# Antibody Fv variants against collagen alpha-1(XI) chain-like

A lysine stands out at this site, its positive charge two places along a strand from a glutamate, amid hydrophobic residues and proline-bearing loops. It belongs to the target, an arthropod collagen alpha-1(XI) chain-like protein. All structures and binding changes here are computed predictions, not observations.

Target: MPYDAVYVYCNMSSGGETCVFPDIHSSQMPNIPWRKEGDKTDWYSNLRGGFKITYETVGPVQMNFLRLLSQNGYQNFTYTCINSAAWFNAKSNSYDMAVKFMGENSIQFSSEQGSPKVDVLVDGCKTRKSKSETVFEIRTNKLDSLPLTDFYPIDYGLPHQAFGFEVGPVCFK

Starting Fv: VH: EVKLLESGPGLVAPSESLSITCTISGFPARYYRFSWIRQPPGKGLEWLGVILASGLAFFNSLFKSRLSITRDNSKSQVFLEMDSLQTDDTAMYYCAKDIIGLGMEYWGQGTSVTVSS VL: EIVMTQSPKFMSTSIGDRVNITCKATQNIYNFVTWYQQKPGQSPQALIFLASYRDTGVPARFTGSGSGTDFTLTINNVKSEDLADYFCLQVNQYPYTFGSGTKLEIK

Backbone model:
């Protein structure tokens, strides 16, 4: 049984950080031409075929011990896209299509003023053209806001659009 | 400019190990996935495995315990190691930038490996 | 493992012709197929992803179609530079698997 595949490469490489991988079945999704129900957007976990991102290999008690032993945390999230903006919308010169993230304790991360910070390391999806990817990083000292459990895609539903994702490990240091 | 460059030993004796380095330039390698693919002479393409940005790797079950894929983000390098080579492991070996659900986006030029006495 | 059965293995055609290359999967892979072109002495280059989306810079004469288990790459108005091997790839699940390839030659 491949039980060990879920966190075989917990990253201990530098500085004593400890990383927890998301459960493999919730860690990624290839590009899908997702549909809107009733012309409305929704959280990814509420889409037909969507799911929450889970971390059951560690459990909530062990996860909380990692937070308590650490000062900072971060997690990367990659949005893959076909004709789908993830953050900046270059056509409208705005963030009207920017995805939102859900962390623990119902804490959200968005492009809105006053939101907890979202770093966009690469924004390839901004042109809404052929295939690309946008790489997000959530870095915070509010450790009870991690890990990420869901996201809210905006720019989907048209026949030529698709998105997917890959969730990185949550790392505490 | 995006570039992936494979560097390997060229010739390997049977039963020995193969080590190939993929050096990435023109984009920050640490954010991306990379696949390894090989092409035996006159034959088709075989996917060997992929390494994620996190360092987690998935392998083609046909190659199972013979493969190791690792990365060093500080050097923008990805590594393929294969044990117990036989003559039918002779192939062109490629690394490629991978996008989940789309496959390989940018390929290196490949490096030729011959397994011969 | 998903087997991708690609046909034909070899095709000889004339400039201006229309060419169809097919791949059949052993199970439903939705639209998770990417088509590659490999010109002599070169590494593969992506043409079509998700069965029907042309990659940036790919001429409009290349089109992809199909879903489920049956997929087709169509080359309209074949040109001399289309001399190459063509491969499909399924990316629905690990391990990723290629079709056996189609060698296209120009008469």
């Amino acid at each position: 049984m491949p039980y060990d595949a879920v966190y075989v490469y917990c990253n201990m490489s530098s500085g004593g950080e400890t990383c927890v991988f998301p459960d493999i079945h919730s860690s990624q999704m290839p590009n899908i031409p997702w549909r809107k129900e009733g012309d409305k957007t929704d959280w990814y976990s509420n889409l037909r075929g969507g799911f929450k991102i889970t971390y059951e290999t560690v459990g909530p008690v062990q996860m909380n011990f990692l937070r308590l032993l650490s000062q900072n945390g971060y997690q990367n999230f990659t949005y893959t896209c076909i004709n789908s903006a993830a953050w900046f919308n270059a056509k409208s010169n705005s963030y009207d299509m920017a995805v939102k993230f859900m962390g623990e304790n119902s804490i959200q991360f968005s492009s809105e003023q006053g939101s907890p910070k979202v770093d966009v390391l690469v924004d390839g999806c901004k042109t809404r053209k052929s295939k690309s990817e946008t790489v997000f990083e959530i870095r915070t000292n509010k450790l009870d806001s991690l890990p990420l459990t869901d996201f809210y895609p905006i720019d989907y539903g048209l026949p030529h659009q698709a998105f997917g994702f890959e969730v990185g490990p949550v790392c505490f240091k | 400019e995006v570039k992936l460059l494979e560097s390997g030993p060229g010739l390997v004796a049977p039963s020995e190990s193969l080590s190939i380095t993929c050096t990435i330039s023109g984009f920050p390698a640490r954010y991306y996935r990379f696949s390894w693919i090989r092409q035996p002479p006159g034959k088709g393409l075989e996917w060997l495995g992929v390494i994620l940005a996190s360092g987690l790797a998935f392998f083609n079950s046909l190659f199972k315990s013979r493969l190791s894929i690792t990365r060093d983000n500080s050097k923008s390098q990805v590594f393929l190691e294969m044990d117990s080579l036989q003559t039918d492991d002779t192939a062109m070996y490629y690394c490629a930038k991978d996008i989940i659900g789309l496959g390989m986006e940018y390929w290196g030029q490949g490096t030729s490996v011959t397994v011969s006495s | 493992e998903i087997v991708m059965t690609q046909s034909p293995k070899f095709m000889s055609t004339s400039i201006g012709d229309r060419v169809n290359i097919t791949c059949k999967a052993t199970q439903n892979i939705y639209n998770f197929v990417t088509w590659y072109q490999q010109k002599p002495g070169q590494s593969p280059q992506a043409l079509i992803f998700l069965a029907s989306y042309r990659d940036t810079g790919v001429p409009a004469r290349f089109t992809g179609s199909g879903s489920g288990t049956d997929f087709t790459l169509t080359i309209n108005n074949v040109k001399s530079e289309d001399l190459a091997d063509y491969f499909c790839l399924q990316v629905n699940q690990y391990p990723y698997t290629f079709g056996s390839g189609t060698k296209l030659e120009i008469k």

Binder residues are marked HC (heavy chain) or LC (light chain), and unmarked residues are the target's. Numbering runs sequentially along each chain, following no antibody scheme.

## LC p.Leu50Val

This change shortens a leucine in CDR-L2. The starting design has no reliable placement on the target, so its contacts are unknown. There is reason to expect that valine makes binding weaker. The variant cannot be placed either, leaving the result unexplained.

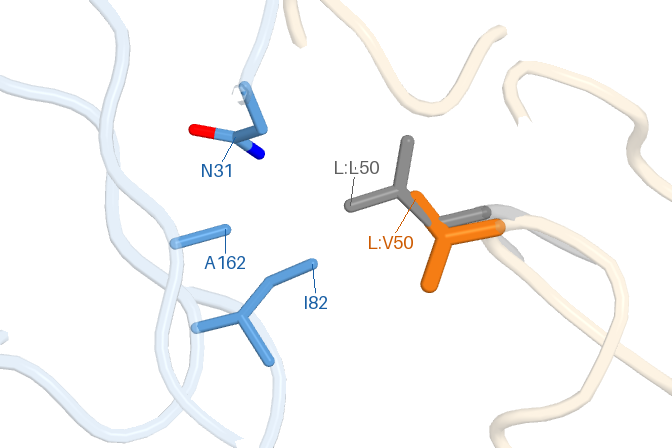
LC p.Leu50Val near Asn31, Ile82 and Ala162, with the old side chain gray, the new one orange and target residues blue. In every panel, a dashed line is a polar contact in that particular model; the text follows the consensus of the predictions, so the two can differ.

## HC p.Arg33Gln and HC p.Leu102Tyr

The starting design loses a charge in CDR-H1 and acquires a ring in CDR-H3, at positions without known partners. Predicted affinity is flagged as down. No dependable pose emerges to explain why, and the starting design stays.

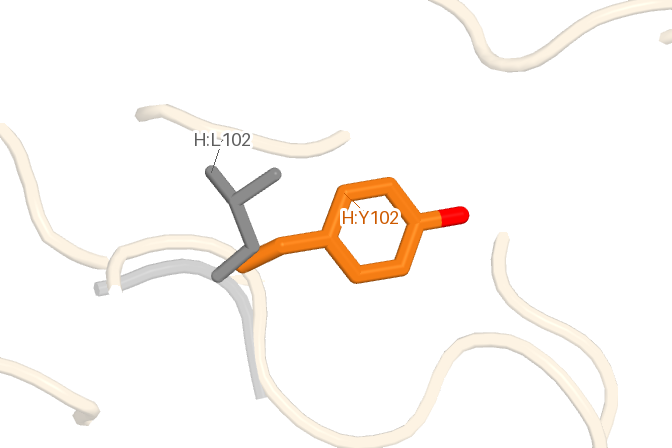
HC p.Leu102Tyr, with the old binder laid onto the new pose and no target residue close enough to draw.

## HC p.Tyr32Phe

This change removes the hydroxyl from a CDR-H1 tyrosine whose contacts are unknown. The variant is predicted to gain affinity and becomes the best design so far. A well-defined pose appears, with HC Phe32 against Val122, Glu133 and Val135. A plain ring probably suits the two valines, where a hydroxyl could be costly to bury.

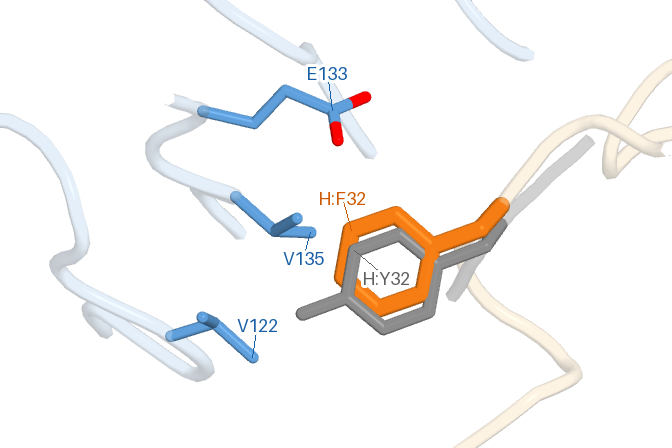
HC p.Tyr32Phe beside Val122, Glu133 and Val135.

## HC p.Leu56Ser and HC p.Ile99Val

Two side chains shrink: HC Leu56 in CDR-H2, which grazes Val6, and HC Ile99 in CDR-H3, which rests on Thr80 and Glu133. There is reason to expect much weaker binding, and the pair is dropped. The pose becomes uncertain, perhaps through loss of hydrophobic bulk at either position.

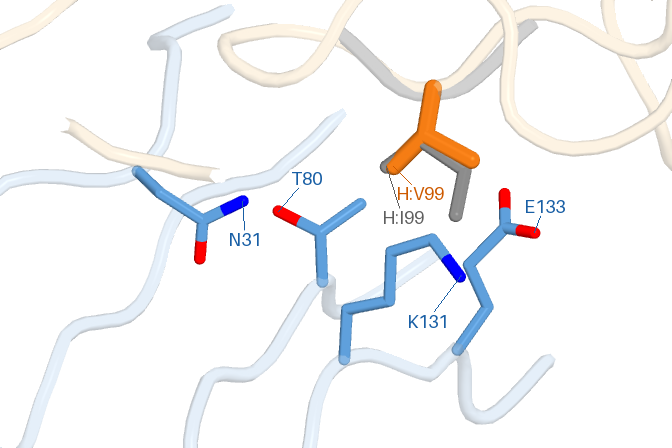
HC p.Ile99Val laid onto the earlier pose, near Thr80, Lys131 and Glu133.

## HC p.Ile99His and LC p.Phe49Gln

Polar residues replace HC Ile99, against Thr80 and Glu133, and framework residue LC Phe49, against Lys131. The computed affinity flag points down, so neither is kept. Histidine retains both partners, adds Ser132, and hydrogen-bonds to Glu133 and the Ser132 backbone. Glutamine still meets Lys131, and HC Leu56 reaches Ile24. The new bonds may not repay the cost of stripping water from polar groups.

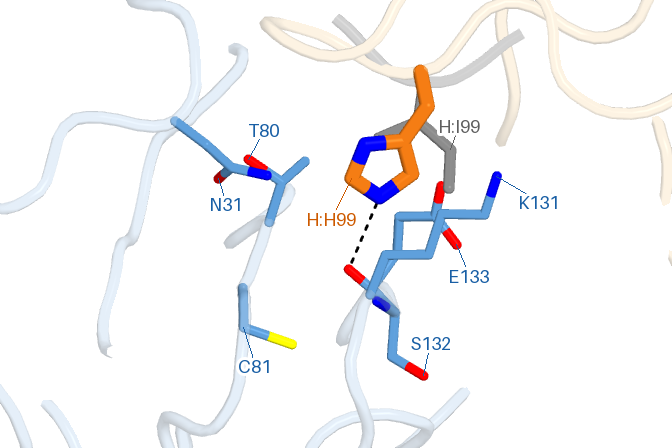
HC p.Ile99His among Thr80, Lys131, Ser132 and Glu133.

## HC p.Phe32Tyr and HC p.Phe58Trp

The hydroxyl returns to the ring lying on Val122, Glu133 and Val135, while HC Phe58, a CDR-H2 residue without a lasting contact, grows. The variant is predicted to lose considerable affinity and is set aside. It has no settled pose, consistent with an unwelcome hydroxyl, although tryptophan may contribute.

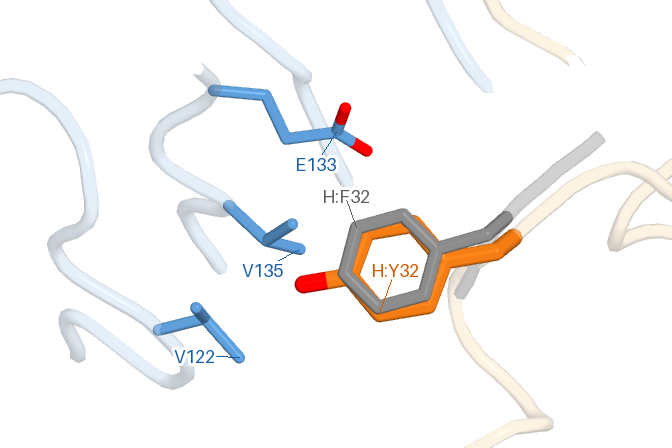
HC p.Phe32Tyr beside Val122, Glu133 and Val135.

## LC p.Phe49Val and LC p.Asp55Asn

Both changes affect partners of Lys131: LC Phe49 lies against it, and LC Asp55 in CDR-L2 forms a salt bridge with it. Binding is expected to be much weaker, and both originals stay. The binder is no longer reliably placed. Removing a ring and a countercharge together plausibly leaves the lysine poorly held.

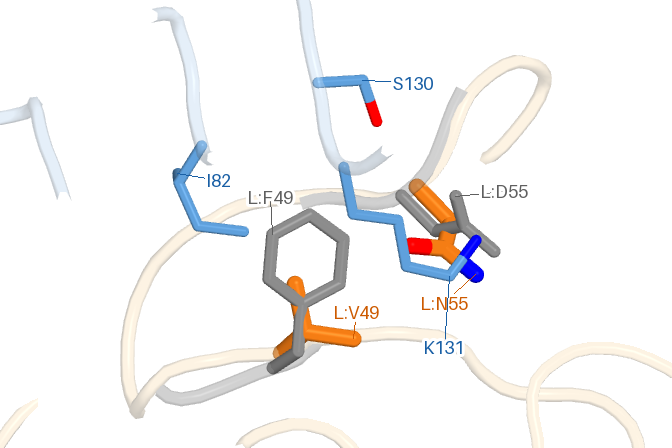
LC p.Phe49Val and LC p.Asp55Asn laid onto the earlier pose, near Ile82, Ser130 and Lys131.

## HC p.Phe58Glu and LC p.Phe32Ile

Two rings are replaced: HC Phe58 has no regular partner, while LC Phe32 in CDR-L1 covers Pro30 and Ile32. Modelled affinity is flagged as down, and the pair is discarded. Isoleucine keeps only Pro30, and glutamate just brushes Ile24. HC Leu56 gains Phe21 and HC Leu102 gains Asn31, apparently too little to offset the lost ring contact or added charge.

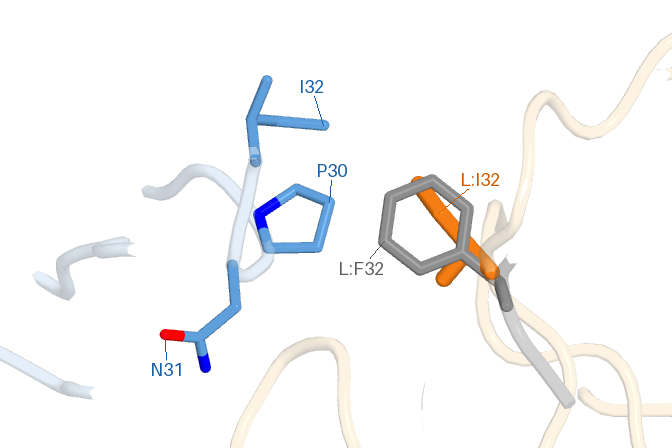
LC p.Phe32Ile beside Pro30, Asn31 and Ile32.

## HC p.Leu52Phe and HC p.Phe58Val

In CDR-H2, HC Leu52, which touches Glu166, grows, and the unengaged HC Phe58 shrinks. The variant loses affinity sharply in the prediction and is not kept. Its placement is unresolved. A rigid ring might crowd Glu166, but the two effects cannot be separated.

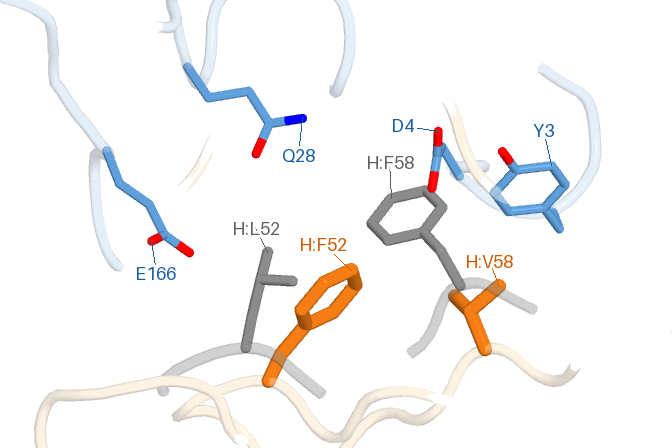
HC p.Leu52Phe and HC p.Phe58Val with Tyr3, Asp4, Gln28 and Glu166.

## HC p.Gly101His and LC p.Phe32Lys

Histidine replaces a CDR-H3 glycine that skims Pro30, and lysine replaces the ring on Pro30 and Ile32. There is reason to expect far weaker binding, so neither carries forward. No clear pose remains. Histidine may be too bulky, or a charge may suit this nonpolar patch poorly.

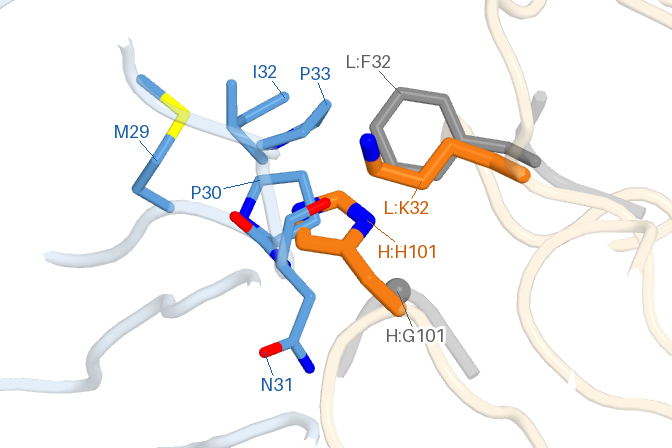
HC p.Gly101His and LC p.Phe32Lys laid onto the earlier pose, near Pro30, Asn31 and Ile32.

## HC p.Tyr31Met and LC p.Leu50Tyr

HC Tyr31 in CDR-H1, lying on Leu121 and Val135, loses its ring, while LC Leu50, against Ile82, acquires one. The predicted affinity flag is well down, and the pair is dropped. With the pose uncertain, both lost flat packing and crowding at Ile82 are possible causes.

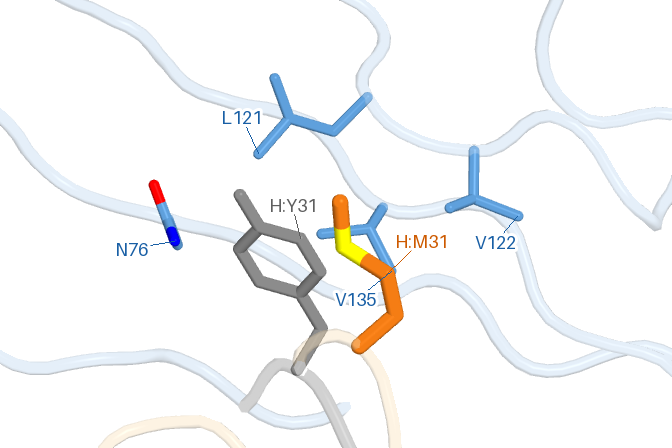
HC p.Tyr31Met near Leu121, Val122 and Val135.

## HC p.Tyr31Trp and HC p.Arg33His

The ring on Leu121 and Val135 grows, and histidine replaces HC Arg33, which hydrogen-bonds to Gln28 and forms a salt bridge with Glu166. The variant is predicted to lose affinity heavily and is discarded. It finds no dependable placement. Histidine, shorter and mostly neutral, probably cannot sustain the bridge, and tryptophan may also fit badly.

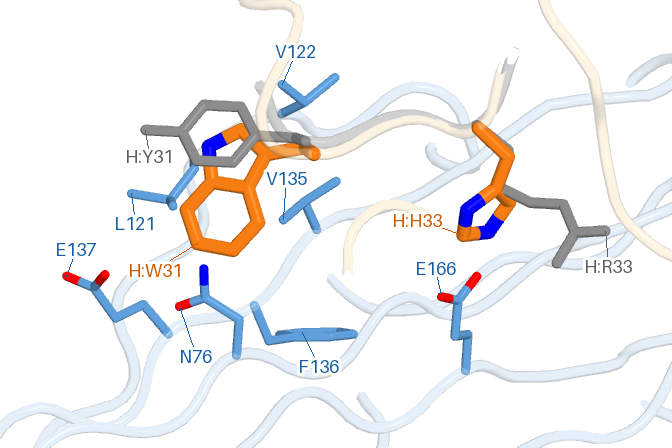
HC p.Tyr31Trp and HC p.Arg33His laid onto the earlier pose, near Leu121, Val135 and Glu166.

## HC p.Ile99Thr and LC p.Phe49Tyr

Each change introduces a hydroxyl, where HC Ile99 meets Thr80 and Glu133 and where LC Phe49 meets Lys131. Much weaker binding is expected, and neither is retained. The pose is unreliable. As with histidine and glutamine earlier, added polarity seems unwelcome at one or both positions.

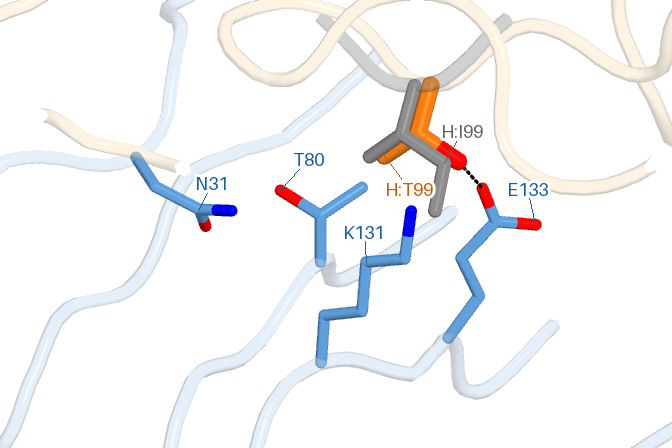
HC p.Ile99Thr near Asn31, Thr80, Lys131 and Glu133.

## HC p.Gly101Ser and LC p.Tyr30Asn

Serine replaces the glycine that skims Pro30, and asparagine replaces a CDR-L1 tyrosine with no stable contact. Predicted affinity is flagged as up, and both join the best design so far. HC Ser101 presses on Pro30 and hydrogen-bonds to the backbone and side chain of Asn31, while LC Asn30 stays unengaged. HC Arg33 loses its bond to Gln28, and HC Ile100 leaves Pro30. A small polar residue fitting this loop is the likelier cause, though serine is not tested alone.

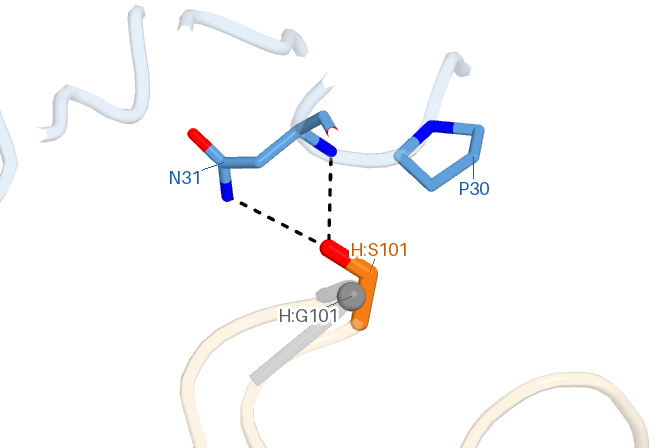
HC p.Gly101Ser beside Pro30 and Asn31.

## LC p.Phe49Trp

A larger ring replaces LC Phe49, which now touches both Ile82 and Lys131. The variant is predicted to lose affinity, so phenylalanine stays. Tryptophan keeps Lys131 but loses Ile82, suggesting that the smaller ring fits better between them.

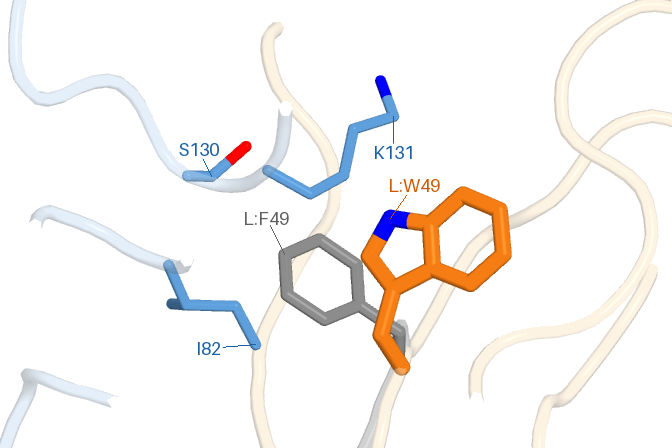
LC p.Phe49Trp near Ile82, Ser130 and Lys131.

## HC p.Tyr31Phe

This change takes the hydroxyl from HC Tyr31, now spread over Leu121, Val122 and Val135. There is reason to expect binding of about the same strength, and tyrosine stays. Phenylalanine keeps the same partners, so the ring appears to do the work.

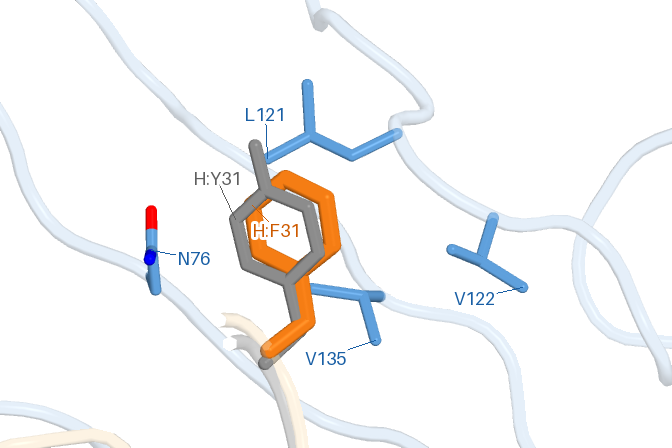
HC p.Tyr31Phe near Leu121, Val122 and Val135.

## HC p.Ile100Tyr and LC p.Asn92Thr

Tyrosine replaces a CDR-H3 isoleucine that contacts Gln28 and Thr80, and threonine replaces a CDR-L3 asparagine without a steady partner. The computed affinity flag is strongly up, and both are kept. HC Tyr100 hydrogen-bonds to Gln28 and lies across Gln28, Met29, Pro30 and Glu166, leaving Thr80. LC Thr92 forms no lasting contact. The broad ring with its polar tip probably explains the gain, although neither change is isolated.

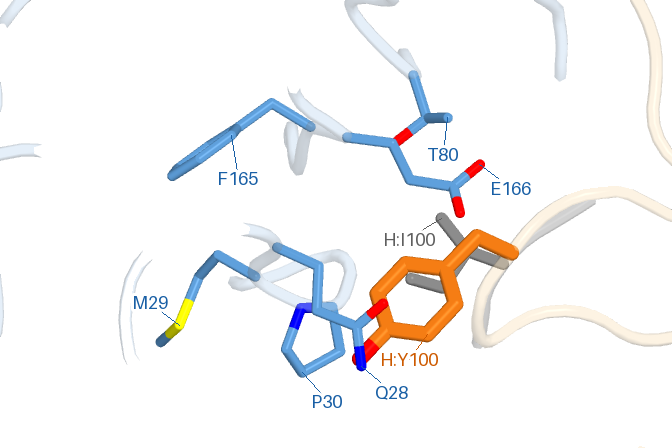
HC p.Ile100Tyr among Gln28, Met29, Pro30, Thr80 and Glu166.

## The resulting design

The best design overall combines HC p.Tyr32Phe, HC p.Ile100Tyr, HC p.Gly101Ser, LC p.Tyr30Asn and LC p.Asn92Thr. Its interface is modelled with confidence, and its predicted binding is far stronger than the starting design's.

Final Fv: VH: EVKLLESGPGLVAPSESLSITCTISGFPARYFRFSWIRQPPGKGLEWLGVILASGLAFFNSLFKSRLSITRDNSKSQVFLEMDSLQTDDTAMYYCAKDIYSLGMEYWGQGTSVTVSS VL: EIVMTQSPKFMSTSIGDRVNITCKATQNINNFVTWYQQKPGQSPQALIFLASYRDTGVPARFTGSGSGTDFTLTINNVKSEDLADYFCLQVTQYPYTFGSGTKLEIK

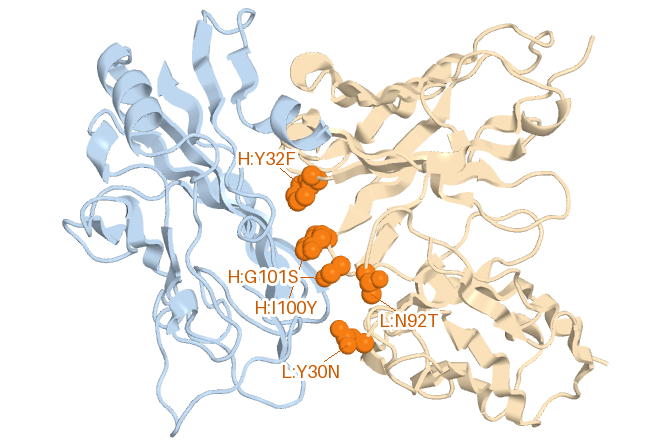
The whole final complex, with the target pale blue, the binder pale orange and side chains that differ from the start as orange spheres.

## What this target wants

The predictions favor aromatic rings over Leu121, Val122 and Val135: phenylalanine at HC 32, and tyrosine or phenylalanine at HC 31. Along the loop from Gln28 to Asn31, they favor designs with a broad hydrogen-bonding ring at HC 100 and a small hydroxyl-bearing residue at HC 101.

In the model, charges meet countercharges. Lys131 pairs with LC Asp55 and HC Glu105, Glu133 with HC Lys97, and Glu166 with HC Arg33. Nonpolar side chains complete the interface, with HC Ile99 on Thr80, LC Phe49 and LC Leu50 on Ile82, and LC Phe32 on Pro30.

Single changes argue against tyrosine at HC 32, tryptophan at LC 49 and valine at LC 50. Paired changes warn, less certainly, against removing salt bridges, making the nonpolar contacts polar, or adding bulk at HC 52 or a ring at HC 101. Extra hydrogen bonds alone do not ensure stronger predicted binding.